Engineering a nanobody against a Paenibacillaceae alanine acetyltransferase

The target is an alanine acetyltransferase from Paenibacillaceae, or possibly one domain of it.

Target sequence: MQMLDQRVYVRFPEEADAEQLTGMFKRNREFFEKFSPTNPDEFYTEEQQLQMIKKSNADRAEDRKYDFIVCHMADDRIIGNVGLSFVVRGPLQCCMIGYCLDQDYNGKGYMTEAVKQVVRYAFEELKFHRITGEASPRNPGSMRVLENAGFHKEGIAQSNVKINGVWEDHQVLAIINPSERS

Starting nanobody, numbered sequentially along the chain rather than by an antibody scheme: QVQLQESGGGLVQAGGSLRLSCAASGRTSSISTTGWFRQAPGKEREFVAAILRIGDSTYDADSVKGRFAISRDNAKNTVYLQMNSLKPEDTAVYYCAASRSIAGYRQAEEYDYWGQGTQVTVSS

Structure prediction before any mutation:
Amino acid sequence: MQMLDQRVYVRFPEEADAEQLTGMFKRNREFFEKFSPTNPDEFYTEEQQLQMIKKSNADRAEDRKYDFIVCHMADDRIIGNVGLSFVVRGPLQCCMIGYCLDQDYNGKGYMTEAVKQVVRYAFEELKFHRITGEASPRNPGSMRVLENAGFHKEGIAQSNVKINGVWEDHQVLAIINPSERS
Amino acid sequence: QVQLQESGGGLVQAGGSLRLSCAASGRTSSISTTGWFRQAPGKEREFVAAILRIGDSTYDADSVKGRFAISRDNAKNTVYLQMNSLKPEDTAVYYCAASRSIAGYRQAEEYDYWGQGTQVTVSS
Repeated sequence: MQMLDQRVYVRFPEEADAEQLTGMFKRNREFFEKFSPTNPDEFYTEEQQLQMIKKSNADRAEDRKYDFIVCHMADDRIIGNVGLSFVVRGPLQCCMIGYCLDQDYNGKGYMTEAVKQVVRYAFEELKFHRITGEASPRNPGSMRVLENAGFHKEGIAQSNVKINGVWEDHQVLAIINPSERS
Repeated sequence: QVQLQESGGGLVQAGGSLRLSCAASGRTSSISTTGWFRQAPGKEREFVAAILRIGDSTYDADSVKGRFAISRDNAKNTVYLQMNSLKPEDTAVYYCAASRSIAGYRQAEEYDYWGQGTQVTVSS
């Protein structure tokens, strides 16, 4: 069945993306810090974003981490990112998904579309069996993105992460590769 | 906008080889994935192979695995499909396609740009 049109696409970051990524993070700094640990001021420099892109490419080549940028289809603008981290192979074949979206693009289902695309790539090409995600109960939009992308709840990770001086619980969600047929 | 031009098709005997080329022009830096599809008369367009611009990942359909190899020359903005050990069932129009996305490269609907196709005919 053909969906309406895809409104976002995902790709790997390139060094030329450093300027747009820096701009996106700068204009969203206060918004992202509401629910995530703060980053040092250096993070908001083009130089640091370039180094992170180089590290991202090296990590992907070694199966350590996979970073994707999310682009708006109509104008190719970078509007977010999705990452697959904590890669474990062997009997686990698992990783953890994380993401952020430019606040100007919230509420339109864009991150759900991007997460679905990354999950498809992770299952079909990277051959992961299981992808987990963790969401703060204080950020129901983030939890809804995962649920709408087909993740199911698996329980609460108590006192999971320290944010603004406070250890917070996180809802754990997961999605299982259907074509693996364990 | 991206424009794709295929070349290298033709008539070849079974067991022979051909190399198809797909030259890209325009905003080629926006391409993340280049793929080859083929369509025989009366059949649906099917995935043949794909290559990602970033990294060294290539992907082949099972029907051509071990016989076809996709590669690229970044200096020329050209992707190649080397076709060896050709069979009559490989006869089709071969299309080059490009996508800004790395997801869904096996699905023709996921590709943003298409070439006009080049005919490959394999005689027995």

Every structure and outcome here is a computed prediction of interface quality, and none has been checked by experiment.

The first round makes the swap R106W in the nanobody's CDR3, where the arginine forms a salt bridge with E125 on a helix of the target. The variant comes out far behind the starting design in the prediction. No reliable binding mode emerges, so the tryptophan's contacts cannot be read. It probably suffers from putting a bulky, uncharged ring where a flexible cation met an acid. The starting design remains the incumbent, the best design so far and the one on which the next swap is made.

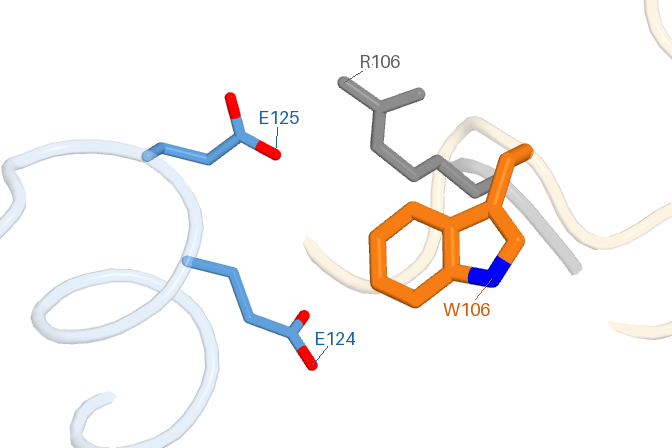
The R106W swap near target residues E124 and E125, with the old side chain in gray, the new one in orange and the target's residues in blue. Throughout, dashed lines are the polar contacts of just the one model drawn; only those that persist from model to model count as bonds in the text.

Round two combines Q107R and Y111L, both in CDR3. Neither original residue has a lasting contact with the target. The pair is expected to enhance affinity, and this design becomes the incumbent. R107 forms a salt bridge with the target's E124 and lies against its R120, despite their like charges, while L111 makes no persistent contact. The binder also gains hydrogen bonds from S101 to the target's Q117 and from the backbone of A103 to the target's R120. The new salt bridge is a plausible source of the gain, but the swaps arrive together and neither can take the credit alone.

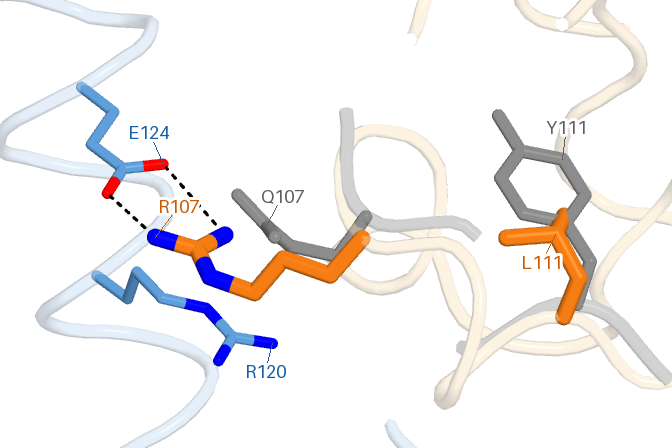
The Q107R and Y111L swaps, with target residues R120 and E124.

Round three pairs R27A in CDR1 with I102Y in CDR3. R27 makes a salt bridge with the target's D76. I102 shares a backbone hydrogen bond with the target's V10 and nestles among V10, R11, F12, F68 and Y121. The prediction puts this variant far behind the incumbent and fails to place it on the target with confidence. A tyrosine may be too large for the mostly hydrophobic pocket that holds the isoleucine, although the lost charge at position 27 could also contribute.

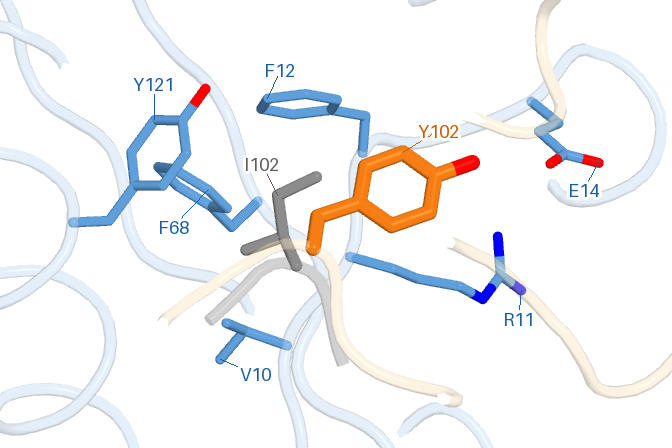
The I102Y swap, with target residues V10, R11, F12, E14, F68 and Y121.

Round four returns to the binder's R106, the salt-bridge partner of the target's E125, with R106Q. This swap is expected to reduce affinity. The glutamine only grazes the target's R120, E124 and E125, and a new contact between the binder's S101 and the target's Y9 does not make up the difference. Glutamine is polar but neutral, so the result suggests that hydrogen-bonding ability alone is a poor substitute for positive charge here.

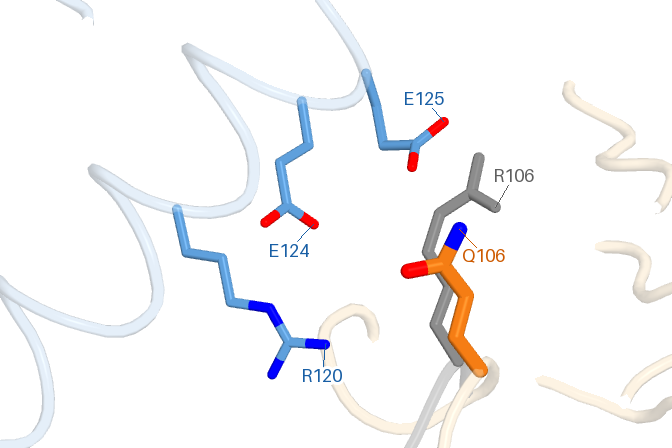
The R106Q swap, with target residues R120, E124 and E125.

In round five, the same arginine facing the target's E125 undergoes the swap R106K. The variant comes out about level with the incumbent in the prediction, and the arginine stays. Lysine preserves the salt bridge, and the binder's E110 picks up a contact with the target's L4. With both neutral replacements behind and the cationic one level, the simplest inference is that position 106 needs a positive charge on a long side chain, and that either basic residue can supply it.

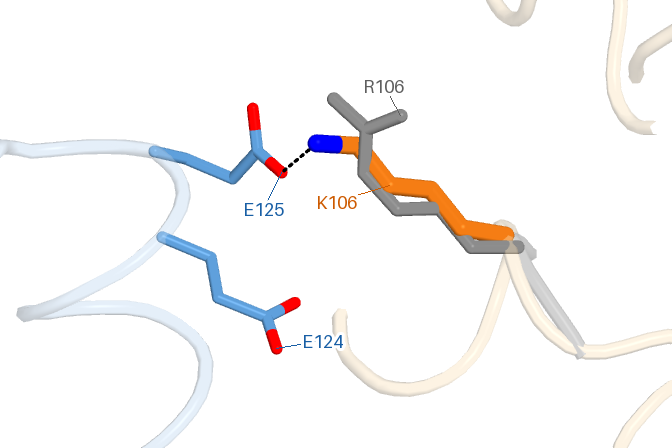
The R106K swap, with target residues E124 and E125.

Round six tests S101A in CDR3, removing a serine that hydrogen-bonds to the target's Q117. A large reduction in affinity is expected. The alanine rests against the target's Y9, the nanobody shifts its position, and the hydrogen bond between the binder's A103 backbone and the target's R120 disappears. The serine hydroxyl may help register the loop against the target, which would explain how deleting a single oxygen atom has effects beyond its own position.

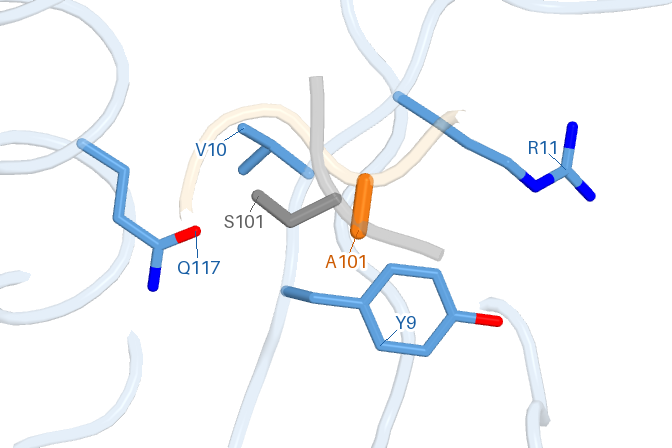
The S101A swap, with target residues Y9, V10, R11 and Q117.

Round seven makes the swap I102L, at the binder residue that pairs its backbone with the target's V10 and fits among V10, R11, F12, F68 and Y121. The leucine variant comes out behind in the prediction. It keeps the backbone hydrogen bond and still touches the target's R11, F12 and F68, but no longer packs against V10 or Y121. Elsewhere, the binder's E110 reaches the target's L4, while A103 loses its backbone bond to the target's R120. Leucine and isoleucine have the same volume and differ in where they branch, so the pocket appears to select for shape as well as hydrophobicity.

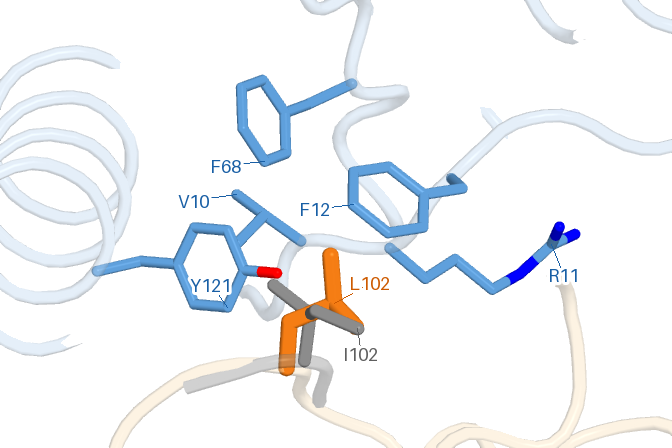
The I102L swap, with target residues V10, R11, F12, F68 and Y121.

Round eight moves one residue along CDR3 to A103G. The alanine sits against the target's Q117, and its backbone hydrogen-bonds to the target's R120. Predicted affinity is essentially unchanged, and the incumbent is kept. The glycine only brushes the target's R120 and Y121, and the binder's S101 lets go of Q117. The alanine's methyl group therefore seems to add little. That particular serine bond also looks dispensable, so its loss is unlikely to be the whole explanation for round six.

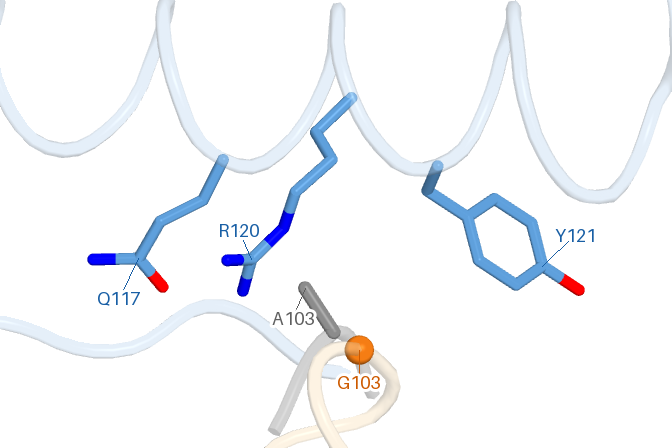
The A103G swap, with target residues Q117, R120 and Y121.

Round nine brings together R53Y in CDR2 and R107Q in CDR3. R53 forms a salt bridge with the target's E14, and R107 forms one with E124 while lying alongside the target's R120. This variant falls far behind in the prediction, with no dependable docked arrangement. Removing charge pairs at separate parts of the interface is a likely cause. The starting design docked with glutamine at 107, which casts some suspicion on R53Y, but that swap is not tested alone.

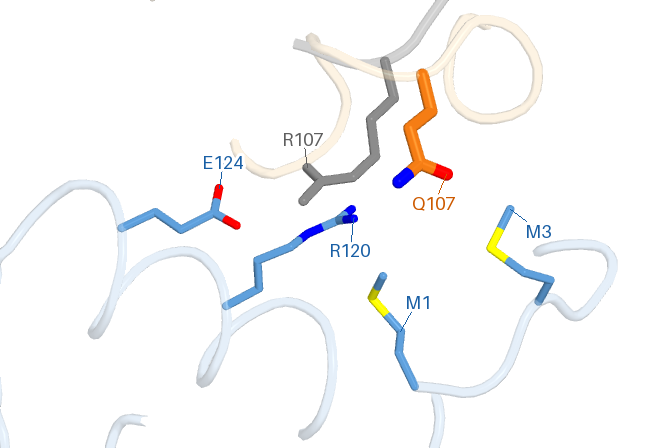
The R107Q swap, with target residues M1, M3, R120 and E124.

Round ten joins Y59E in CDR2 with A103H in CDR3. Y59 hydrogen-bonds to the target's Y121 and leans on its E125, while A103 touches the target's Q117 and bonds to R120 through its backbone. Together the swaps are expected to reduce affinity sharply. E59 makes no lasting contact, whereas H103 presses against the target's Q117 and R120 and hydrogen-bonds to both, reaching Q117 at its backbone. Other contacts vanish: the binder's I102, Y105 and R107 no longer pack against the target's R11, E125 and R120, respectively. The histidine may wedge the loop away, and the glutamate may be repelled by the target's E125, but their effects cannot be separated.

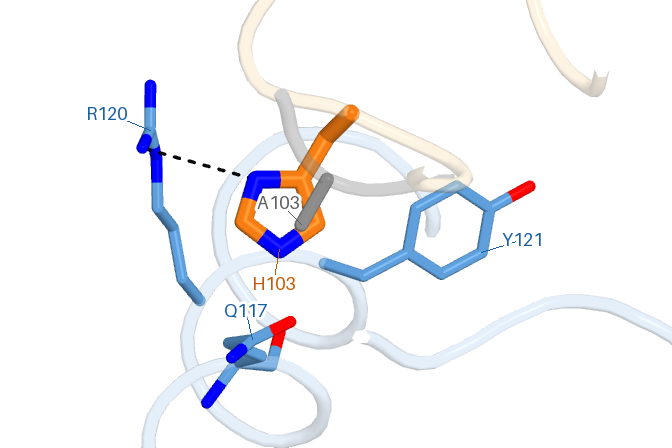
The A103H swap, with target residues Q117, R120 and Y121.

Round eleven tries Y105I in CDR3, where the tyrosine both hydrogen-bonds to the target's E125 and lies against it. The variant comes out ahead in the prediction and becomes the incumbent. Isoleucine keeps the packing against E125 without the hydrogen bond. The binder's Y59 now also packs against the target's Y121, and S101 against the target's Y9. Meanwhile, the binder's R27 loses its salt bridge to the target's D76, and S101 and A103 lose their hydrogen bonds to Q117 and R120. The contacts do not fully explain the gain, though a more compact side chain may let its neighbors settle closer to the target.

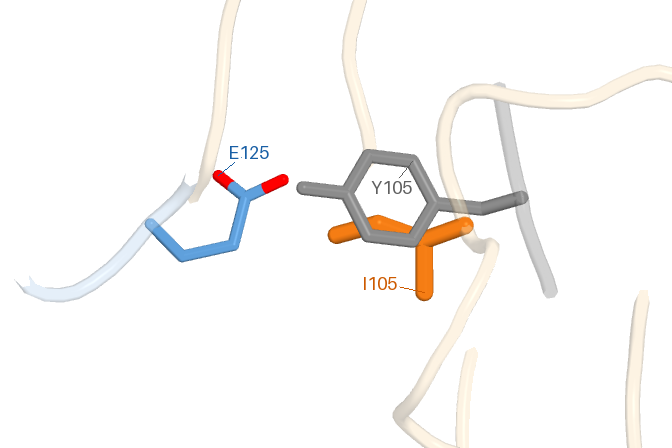
The Y105I swap, with target residue E125.

Round twelve makes the swap L52A in CDR2, shortening a leucine that rests on the target's F12. This is expected to enhance affinity, and the variant takes over as the incumbent. The alanine has only a glancing contact with F12, but the binder's nearby I54 now packs against that ring. Trimming one side chain may give another room to make a better-fitting hydrophobic contact.

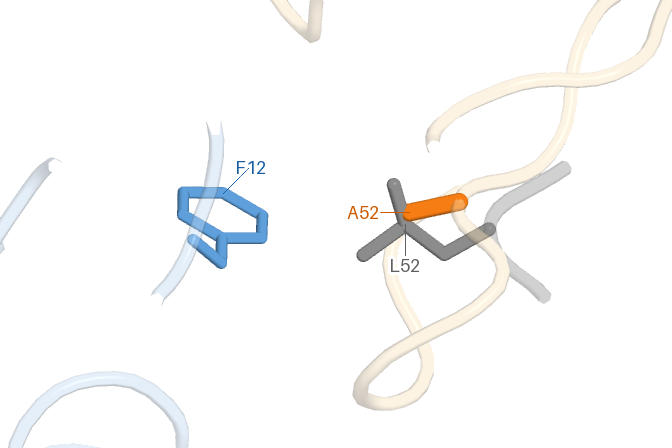
The L52A swap, with target residue F12.

Round thirteen tests A103Q, at a binder alanine that now simply touches the target's Q117. The prediction places the variant behind the incumbent. Glutamine contacts both Q117 and Y121 on the target, but the binder's I54 comes away from the target's F12, and R100 in CDR3 stops packing against the target's M73. The longer side chain probably gains its local contact at the expense of the fit elsewhere.

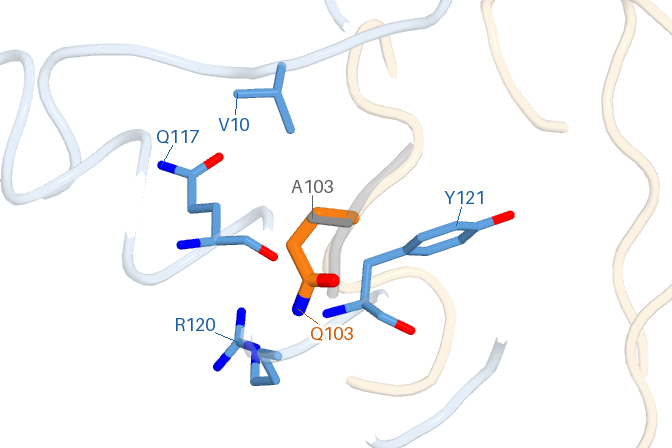
The A103Q swap, with target residues V10, Q117, R120 and Y121.

Round fourteen replaces the same alanine beside the target's Q117 through the swap A103Y. Affinity is expected to drop steeply. The tyrosine hydrogen-bonds to the target's R120 and E124 and packs against both of them and Y121, so its own contacts do not account for the result. The series at this position is more informative. Glycine is level with alanine, glutamine is behind, and tyrosine is far behind, as is histidine in its double swap. Space between the loop and the target's helix appears limited, and a large residue may disturb the fit even while making attractive bonds.

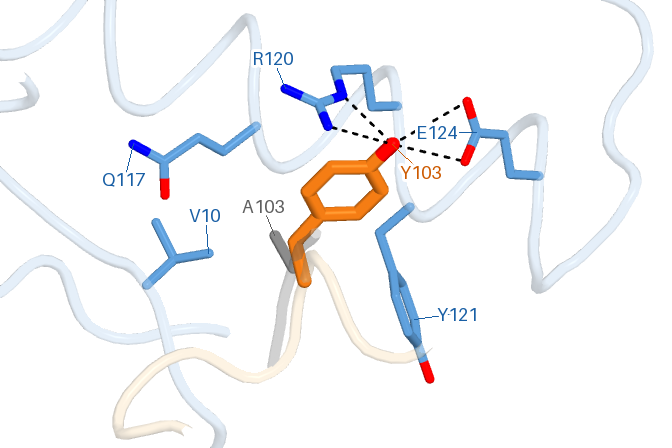
The A103Y swap, with target residues V10, Q117, R120, Y121 and E124.

Round fifteen combines G104L and D112A in CDR3. G104 just skims the target's R120, and D112 has no sustained contact with the target. The variant comes out far behind in the prediction, and no trustworthy complex is obtained. Glycine may permit a backbone turn or close approach that leucine cannot, or the aspartate may support the loop's conformation. The paired swaps leave the cause open.

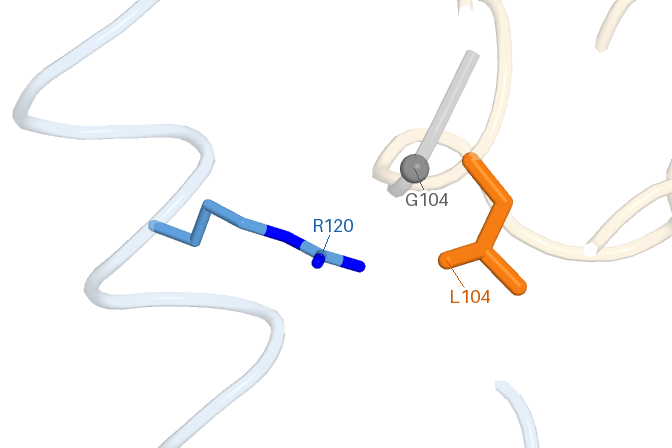
The G104L swap, with target residue R120.

The best design overall is the incumbent from round twelve, carrying L52A, Y105I, Q107R and Y111L. It comes out far ahead of the starting nanobody in the prediction, and its interface is modelled with confidence.

Final sequence: QVQLQESGGGLVQAGGSLRLSCAASGRTSSISTTGWFRQAPGKEREFVAAIARIGDSTYDADSVKGRFAISRDNAKNTVYLQMNSLKPEDTAVYYCAASRSIAGIRRAEELDYWGQGTQVTVSS

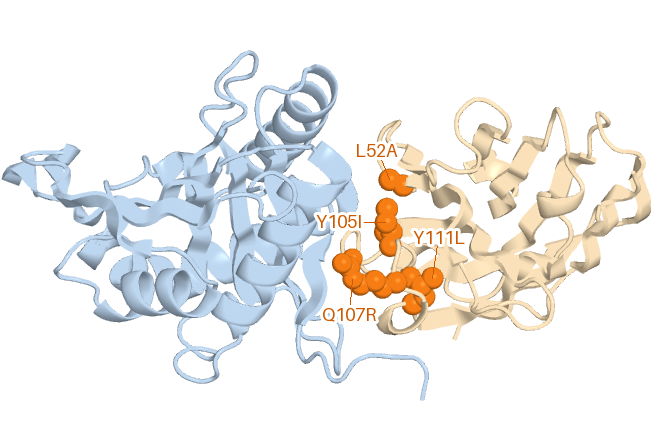
The whole final complex, with the target in pale blue, the binder in pale orange and the side chains that differ from the start as orange spheres.

Against this target, the predictions favor a CDR3 that lies along the strand from Y9 to R11 and against the helix from Q117 to E125. At its center, binder position 102 prefers isoleucine, which pairs its backbone with the target's V10 and fills the pocket lined by V10, R11, F12, F68 and Y121. Position 101 favors serine over alanine, and in the final model it touches the target's Y9 and bonds to the V10 backbone. Position 103 should stay as small as alanine or glycine, glycine is the cautious choice at 104, and isoleucine is preferred to tyrosine at 105.

Around this core, the favored design matches the target's charges. The clearest case is arginine or lysine at binder position 106, opposite the target's E125. The binder's R107, R53 and R100 pair with the target's E124, E14 and D76, and its E110 pairs with the target's R120, although none of these is tested in isolation. The binder's E109 and E110 also engage the target's N-terminal stretch at M3, L4 and Q6. In CDR2, the predictions favor a small residue at 52, with I54 on the target's F12 and Y59 against its Y121 and E125. They disfavor neutralizing position 106, removing the hydroxyl at 101, reshaping the side chain at 102 and adding bulk at 103, even when that bulk brings new hydrogen bonds.